Designing a minibinder against S-adenosylmethionine decarboxylase

The target is S-adenosylmethionine decarboxylase proenzyme from Pseudomonadota.

Target sequence: MTHSPGTHALLDLYDCDAALLADAPALQALLQRAADAAGATTLAAHFHHFGDGMGVTGVLLLAESHISIHTWPEHRFAAIDIFLCGNGRPAAVRHLLCEGLRAGRHEWRELPRGAGLGAVDNSNPPPLQGEARSGGGLGRG

Starting binder sequence: MAISLEEFDRITSEIYQGVYADALKYLRKRFPGKSPEEIADLAAELMVPFREGFVLFVGAQKKLYEEFLKERERRKKS

Predicted structure:
Amino acid sequence: MTHSPGTHALLDLYDCDAALLADAPALQALLQRAADAAGATTLAAHFHHFGDGMGVTGVLLLAESHISIHTWPEHRFAAIDIFLCGNGRPAAVRHLLCEGLRAGRHEWRELPRGAGLGAVDNSNPPPLQGEARSGGGLGRG
Amino acid sequence: MAISLEEFDRITSEIYQGVYADALKYLRKRFPGKSPEEIADLAAELMVPFREGFVLFVGAQKKLYEEFLKERERRKKS
């Protein structure tokens, strides 16, 4: 049954452990722990470390859910996009990710199911100078 | 050494394509009787939340990476 409302959340983590933010295997293991806490079945993982003091971009694809991350070790910042189907446990996922990255501060914003994707509130962008949506659009079809 | 902007684009595209490929694999297994067109439609729907976040995420990363490369070039001339 797929009728339970899901949770779609944006989680921004500040003052994180910089070494963890550059460690793709550790980040994958952390996201897996969060998926396990959510009761989700993992289908695939795609993580890439950009090297040379840069961060990691990764996705954990779950049955009817996902968790994606990008990290900025140079700014001790992580951005996480979380979509949990049905009986997910967003509070447990939030807690595990914040603790696992040793975040000093975080922001959690839940999006209504079915809300237009342009309704995402980006009033609190990453701590860096660039804007997150400078070239963003729905779909690259 | 820092990667080029072209390599950045290639890597992020490969991540997206890998996720899409795995979504198709999952959906074919879950719905073996559906046509390839029906599976592609389901995959597009499954990918919507990820696609929206990932596009904005990659755009922000690339812009900041451009600033990083510019700063490294200036420092080399110091």

All structures and binding outcomes here are computed predictions, not measurements.

1. Binder Ile11 rests on target His48 and Phe50, while binder Ala60 has no lasting contact. Does the p.Ile11Val + p.Ala60Arg variant still hold onto the target as well as before? Yes, and far better, in the prediction. Val11 keeps the same partners in a shifted pose. Arg60 lies against target Leu10 and forms salt bridges with target Asp12 and Asp81, which probably outweigh repulsion from nearby target Arg109, although neither substitution is tested alone. Both are carried forward.

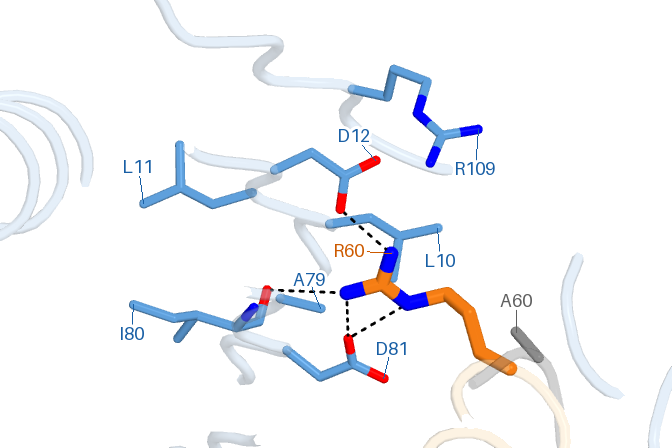
The p.Ala60Arg site, with the old side chain gray, the new one orange, and target residues including Asp12, Asp81 and Arg109 blue. Here and below, any dashes link polar atoms that lie close in one sampled model; only those that persist from model to model count as bonds in the text.

2. Binder Leu64 touches target Trp72 and Phe77; binder Glu45 has no regular partner. Does p.Glu45Asp + p.Leu64Ala cost us anything in binding? Yes, much predicted binding is lost. Neither new residue engages the target, and binder Ile15 and Phe54 leave target Val59. Alanine is probably too short to cover the two aromatic rings.

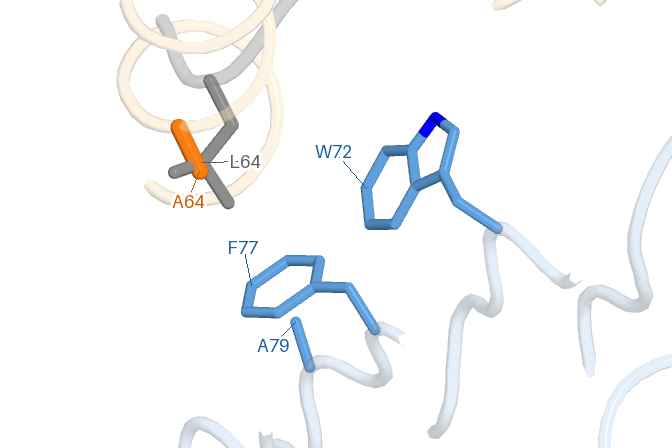
The p.Leu64Ala site beside target Trp72, Phe77 and Ala79.

3. Binder Leu56 grazes target His8 and Asp81, while binder Tyr16 makes no consistent contact. Is the p.Tyr16Val + p.Leu56Tyr variant a weaker or stronger partner? Much weaker, the prediction suggests. Tyr56 reaches target Leu10 and Leu117 as the binder moves, and Val16 stays unengaged. These added contacts do not explain the loss.

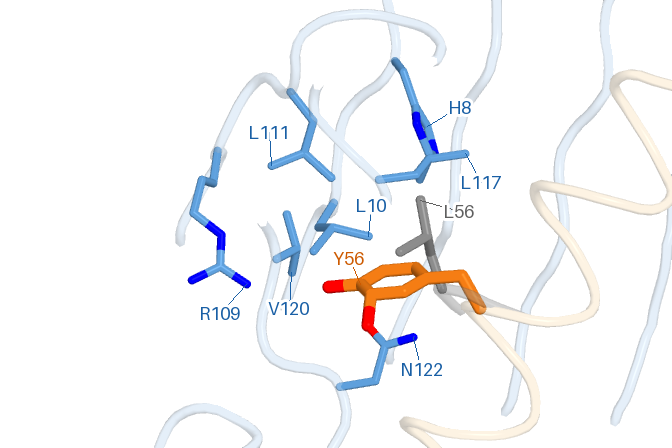
The p.Leu56Tyr site with target His8, Leu10 and Leu117.

4. Binder Ile3, in a loop, touches target Phe50 and Met54, and binder Gln61 meets target His70 and Trp72. Does p.Ile3Leu + p.Gln61Tyr preserve the binder's hold? No, it is predicted to hold on far less well. Leu3 retains only target Phe50, and Tyr61 only target Trp72. Altered branching at one site or a bulky ring at the other may spoil the fit.

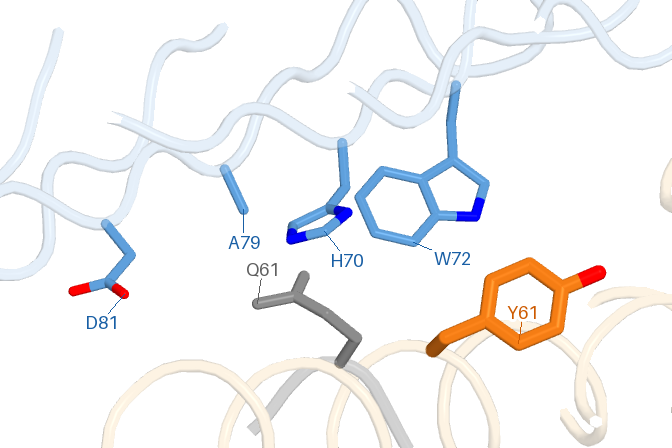
The p.Gln61Tyr site near target His70 and Trp72.

5. Binder Thr12 brushes target Thr57, and binder Ile15 sits on target His46, Thr57 and Val59. Does p.Thr12Arg + p.Ile15Leu cost any binding? Yes, the computed loss is large. Leu15 keeps all three partners, Arg12 finds none, and the pose changes. The contacts offer no clear cause.

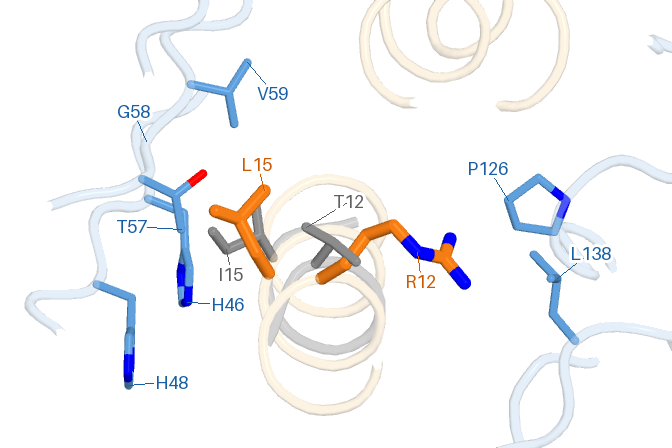
The p.Thr12Arg + p.Ile15Leu sites with target His46, Thr57 and Val59.

6. Binder Phe50 covers target Val59, Leu61 and His66; binder Phe68 covers target Trp72, His75 and Phe77. Does p.Phe50Tyr + p.Phe68Tyr make a weaker or stronger partner? Far weaker, as modelled. Tyr50 loses target Leu61, and Tyr68 disengages as the binder shifts. A hydroxyl at position 50 may be costly to bury against aliphatic side chains, though this step cannot separate the two substitutions.

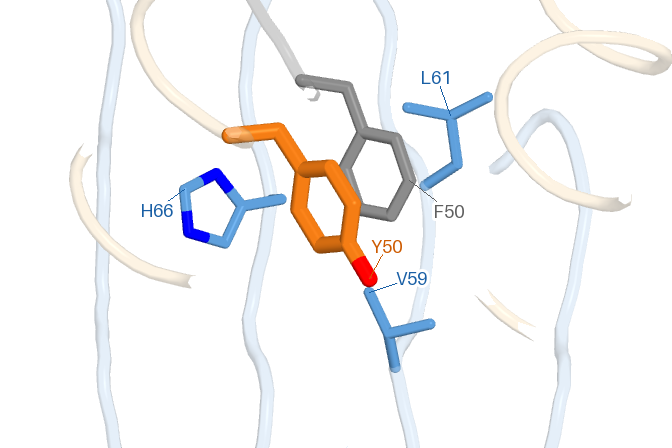
The binder's p.Phe50Tyr site against target Val59, Leu61 and His66.

7. Binder Tyr26 leans on target Leu43, and binder Arg60 pairs with target Asp12 and Asp81. Does the p.Tyr26Glu + p.Arg60Glu variant hold on as well as the best design so far? No, its predicted hold is weaker. Glu26 still meets target Leu43, but Glu60 only skims target Arg109. Replacing the salt bridges with an acid near two acids is the likely cost.

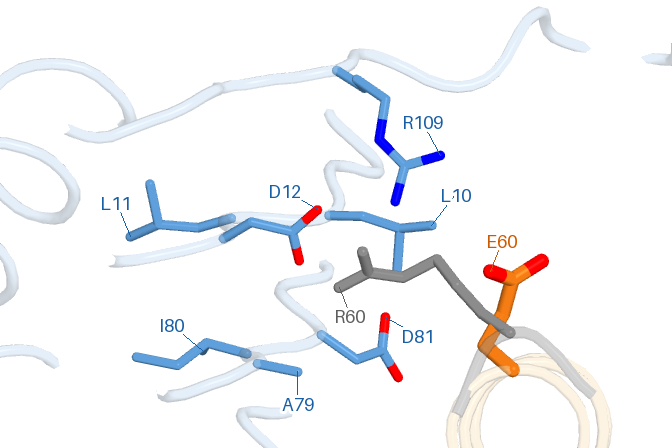
The p.Arg60Glu site with target Asp12, Asp81 and Arg109.

8. Starting again from that leucine contact and those salt bridges, does p.Tyr26Arg + p.Arg60Pro cost us binding? Yes, a great deal, by prediction. Arg26 touches target Leu43 and hydrogen-bonds to its backbone, but Pro60 has no stable partner, and binder Phe57 loses target Ser68 and Ile69. Besides removing the charge, proline probably distorts the binder's second helix.

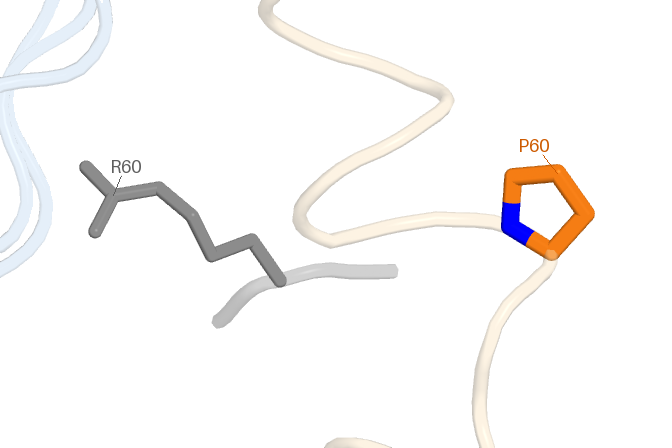
The p.Arg60Pro site, with no target residue near enough to draw.

9. Neither binder Tyr20 nor binder Glu45 consistently touches the target. Is the p.Tyr20Asn + p.Glu45Tyr variant a weaker or stronger partner? Much weaker, it appears from the prediction. Asn20 just brushes target Glu131 and Tyr45 gains nothing, so the contacts leave this result unexplained.

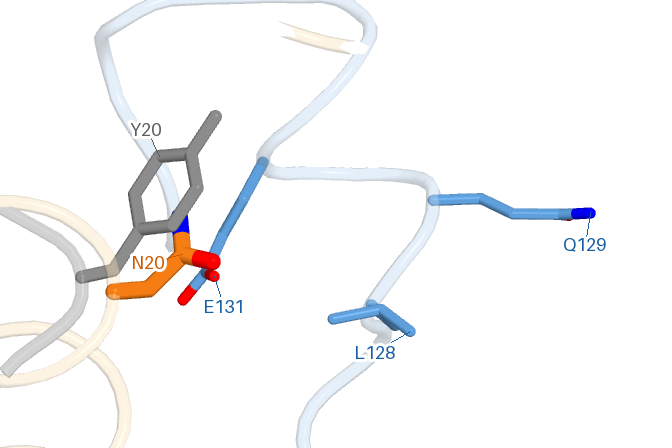
The p.Tyr20Asn site near target Leu128, Gln129 and Glu131.

10. Binder Gly53 scarcely reaches target His66 and Phe83, while binder Gln61 lies on target His70 and Trp72. Does the p.Gly53Asp + p.Gln61Met variant hold on as well as before? Yes, and it is predicted to hold better. Asp53 hydrogen-bonds to target His66 and forms a salt bridge with target Arg113. Met61 keeps both neighbours and adds target Ala79. The new charge pair, the flexible nonpolar side chain, or both may account for the gain. This becomes the best design so far.

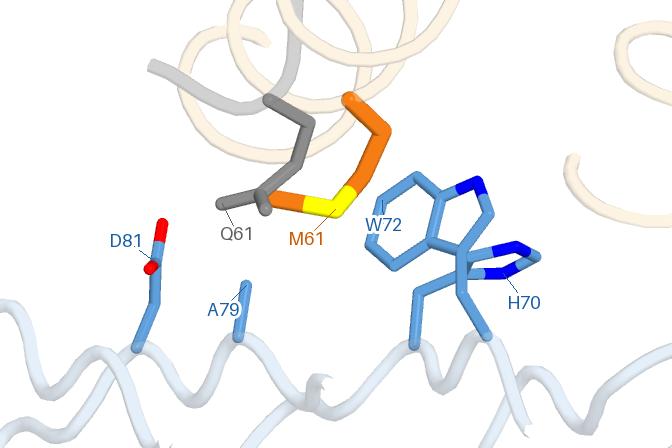
The p.Gln61Met site among target His70, Trp72 and Ala79.

11. Binder Leu56 now lacks a regular partner, and binder Phe68 meets target Trp72, His75 and Phe77. Does p.Leu56Glu + p.Phe68Tyr cost us anything? No, predicted binding stays about level, though the pair is not kept. Glu56 remains unengaged, and Tyr68 retains target Trp72 and His75. This tolerance points toward binder Tyr50 as the larger problem in step 6.

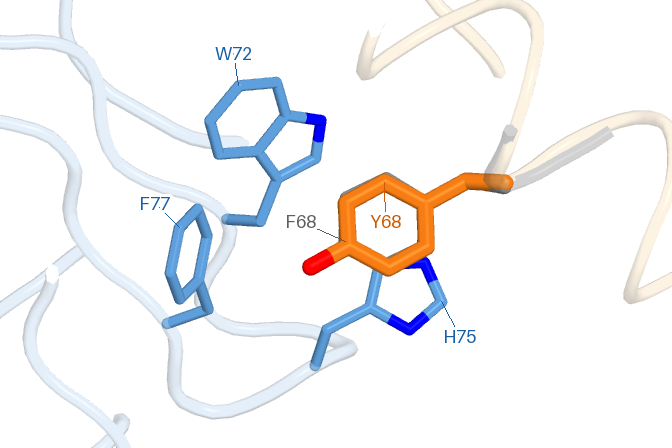
The p.Phe68Tyr site with target Trp72, His75 and Phe77.

12. Binder Ile3 spans target Phe50 and Met54; binder Arg51 has no lasting contact. Is the p.Ile3Val + p.Arg51Lys variant a weaker or stronger partner? Weaker, as computed. The shorter Val3 loses target Met54, and Lys51 sits near the similarly charged target Arg133. Either could contribute.

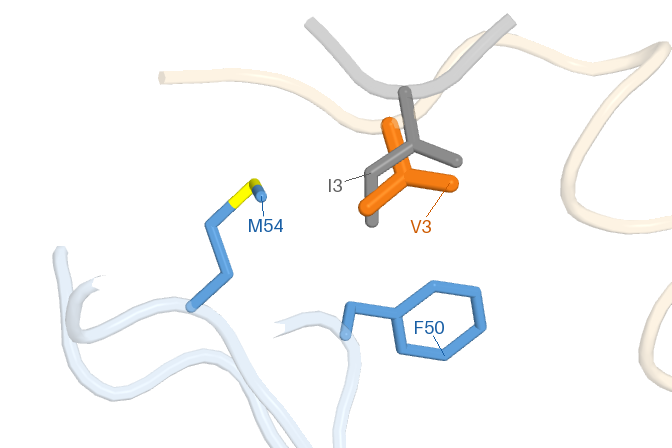
The p.Ile3Val site beside target Phe50 and Met54.

13. Binder Asp53 engages target His66 and Arg113, and binder Phe68 touches target Trp72, His75 and Phe77. Does the p.Asp53Ala + p.Phe68Tyr variant keep its hold? No, the modelled hold loosens. Ala53 still touches target His66 but forms neither hydrogen bond nor salt bridge, Tyr68 loses target Phe77, and binder Gly18, Val19 and Asp22 leave target His46. Since Tyr68 is tolerated in step 11, losing the aspartate is the likelier cause.

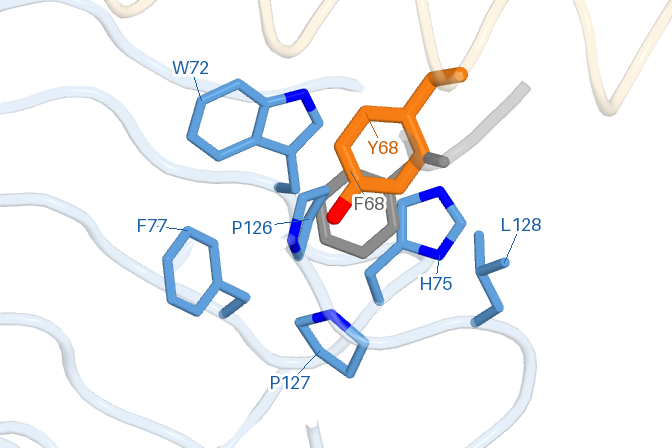
The p.Phe68Tyr site and its target neighbours, including Trp72, His75 and Phe77.

14. Binder Phe57 lies over target Ser68, Ile69, His70 and Asp81, and binder Leu64 over target Trp72 and Phe77. Does p.Phe57Tyr + p.Leu64Phe carry a binding cost? Yes, a large predicted one. Yet Tyr57 hydrogen-bonds to target Thr57 and the backbone of target Ile69 and His70, while Phe64 adds target Ala79. The new bonds may not repay burying a hydroxyl, or the larger ring at 64 may crowd its site; the contacts alone do not say.

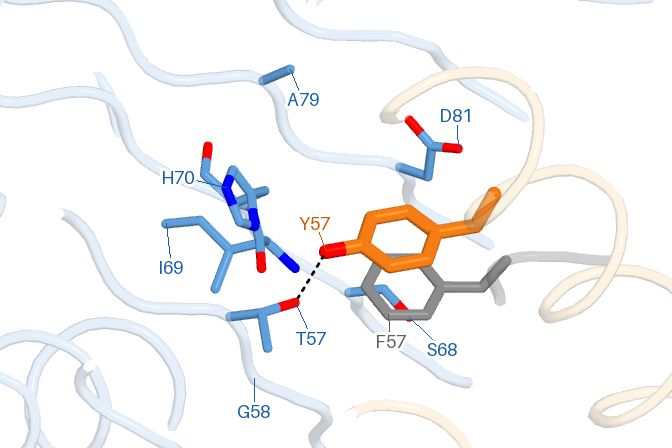
The p.Phe57Tyr site with target Thr57, Ser68, Ile69 and His70.

15. Binder Tyr65 touches target His70 and Trp72, hydrogen-bonding to the histidine, while binder Glu6 has no stable partner. Is the p.Glu6Lys + p.Tyr65Phe variant weaker or stronger? Apparently neither, in the prediction, and it is not adopted. Lys6 stays unengaged and Phe65 keeps both neighbours, suggesting that the hydroxyl adds little.

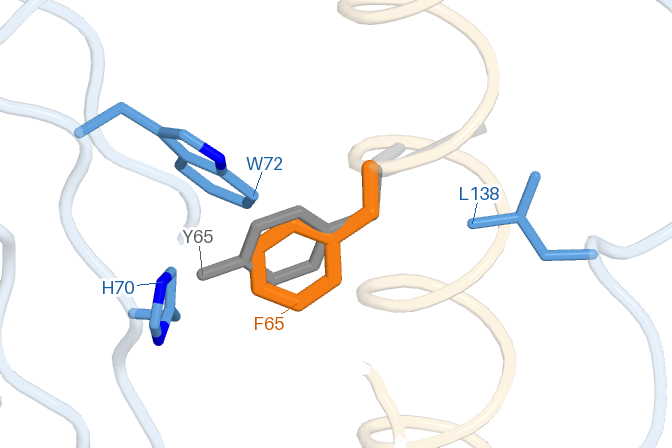
The p.Tyr65Phe site beside target His70 and Trp72.

16. Binder Asp53 pairs with target Arg113, and binder Arg60 with target Asp12 and Asp81. Does the p.Asp53Gln + p.Arg60Asn variant hold on as firmly? No, it is expected to hold less well. Gln53 rests against target His66 and Phe83, Asn60 has no lasting contact, and the salt bridges disappear. Neutral amides seem to be poor replacements for these charges.

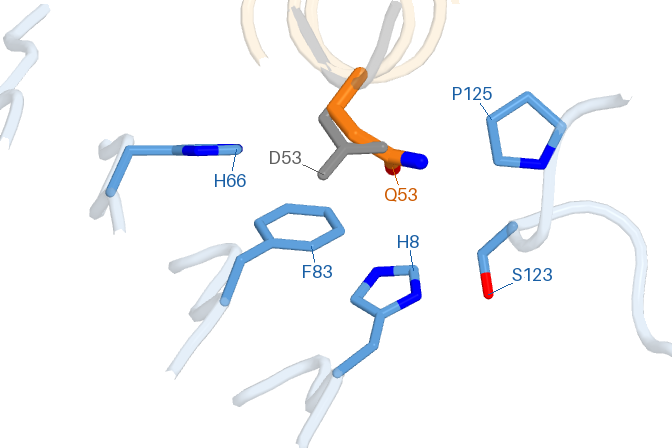
The p.Asp53Gln site near target His66 and Phe83.

17. Binder Ile3 contacts target Phe50 and Met54, and binder Val55 contacts target Pro125. Does p.Ile3Thr + p.Val55Thr cost us binding? Yes, predicted binding falls. Thr3 only grazes target Met54, and Thr55 loses its partner. Threonine keeps the branching, but its hydroxyl probably suits these nonpolar patches less well.

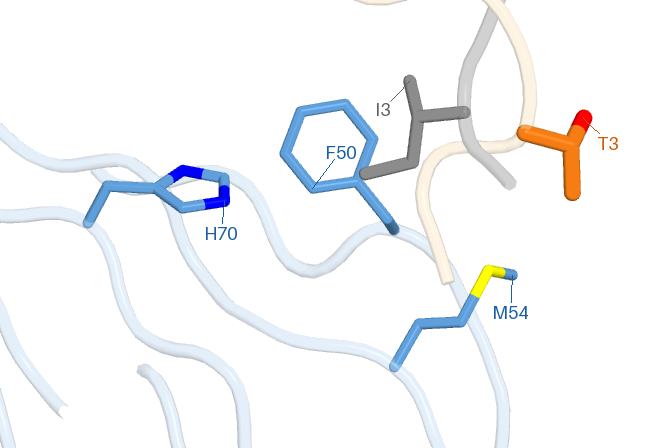
The p.Ile3Thr site with target Phe50, Met54 and His70.

The best design overall comes from step 10. It carries p.Ile11Val + p.Gly53Asp + p.Ala60Arg + p.Gln61Met and is predicted to bind far better than the starting design.

Final binder sequence: MAISLEEFDRVTSEIYQGVYADALKYLRKRFPGKSPEEIADLAAELMVPFREDFVLFVGRMKKLYEEFLKERERRKKS

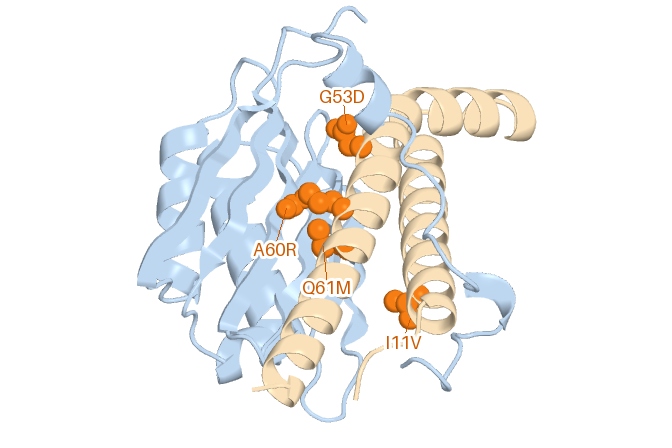
The final complex, with the target pale blue, the binder pale orange and the substituted side chains as orange spheres.

The predictions favor two helices laying mostly nonpolar side chains across the target's strands, supported by complementary charges: binder Arg60 facing target Asp12 and Asp81, and binder Asp53 facing target His66 and Arg113. On the binder, they favor phenylalanine at 50 and 57, and methionine at 61 and leucine at 64 beside target Trp72. Binder positions 65 and 68 appear to accept either phenylalanine or tyrosine. Binder Ile3 and Val11 cover target Phe50, and binder Ile15 covers target His46, Thr57 and Val59.

The predictions disfavor removing either charge, putting an acid or proline at binder position 60, adding hydroxyls at 50 or 57, placing tyrosine at 61, resizing Leu64 or replacing Ile3. Because the substitutions come in pairs, each of these single-position preferences is an inference.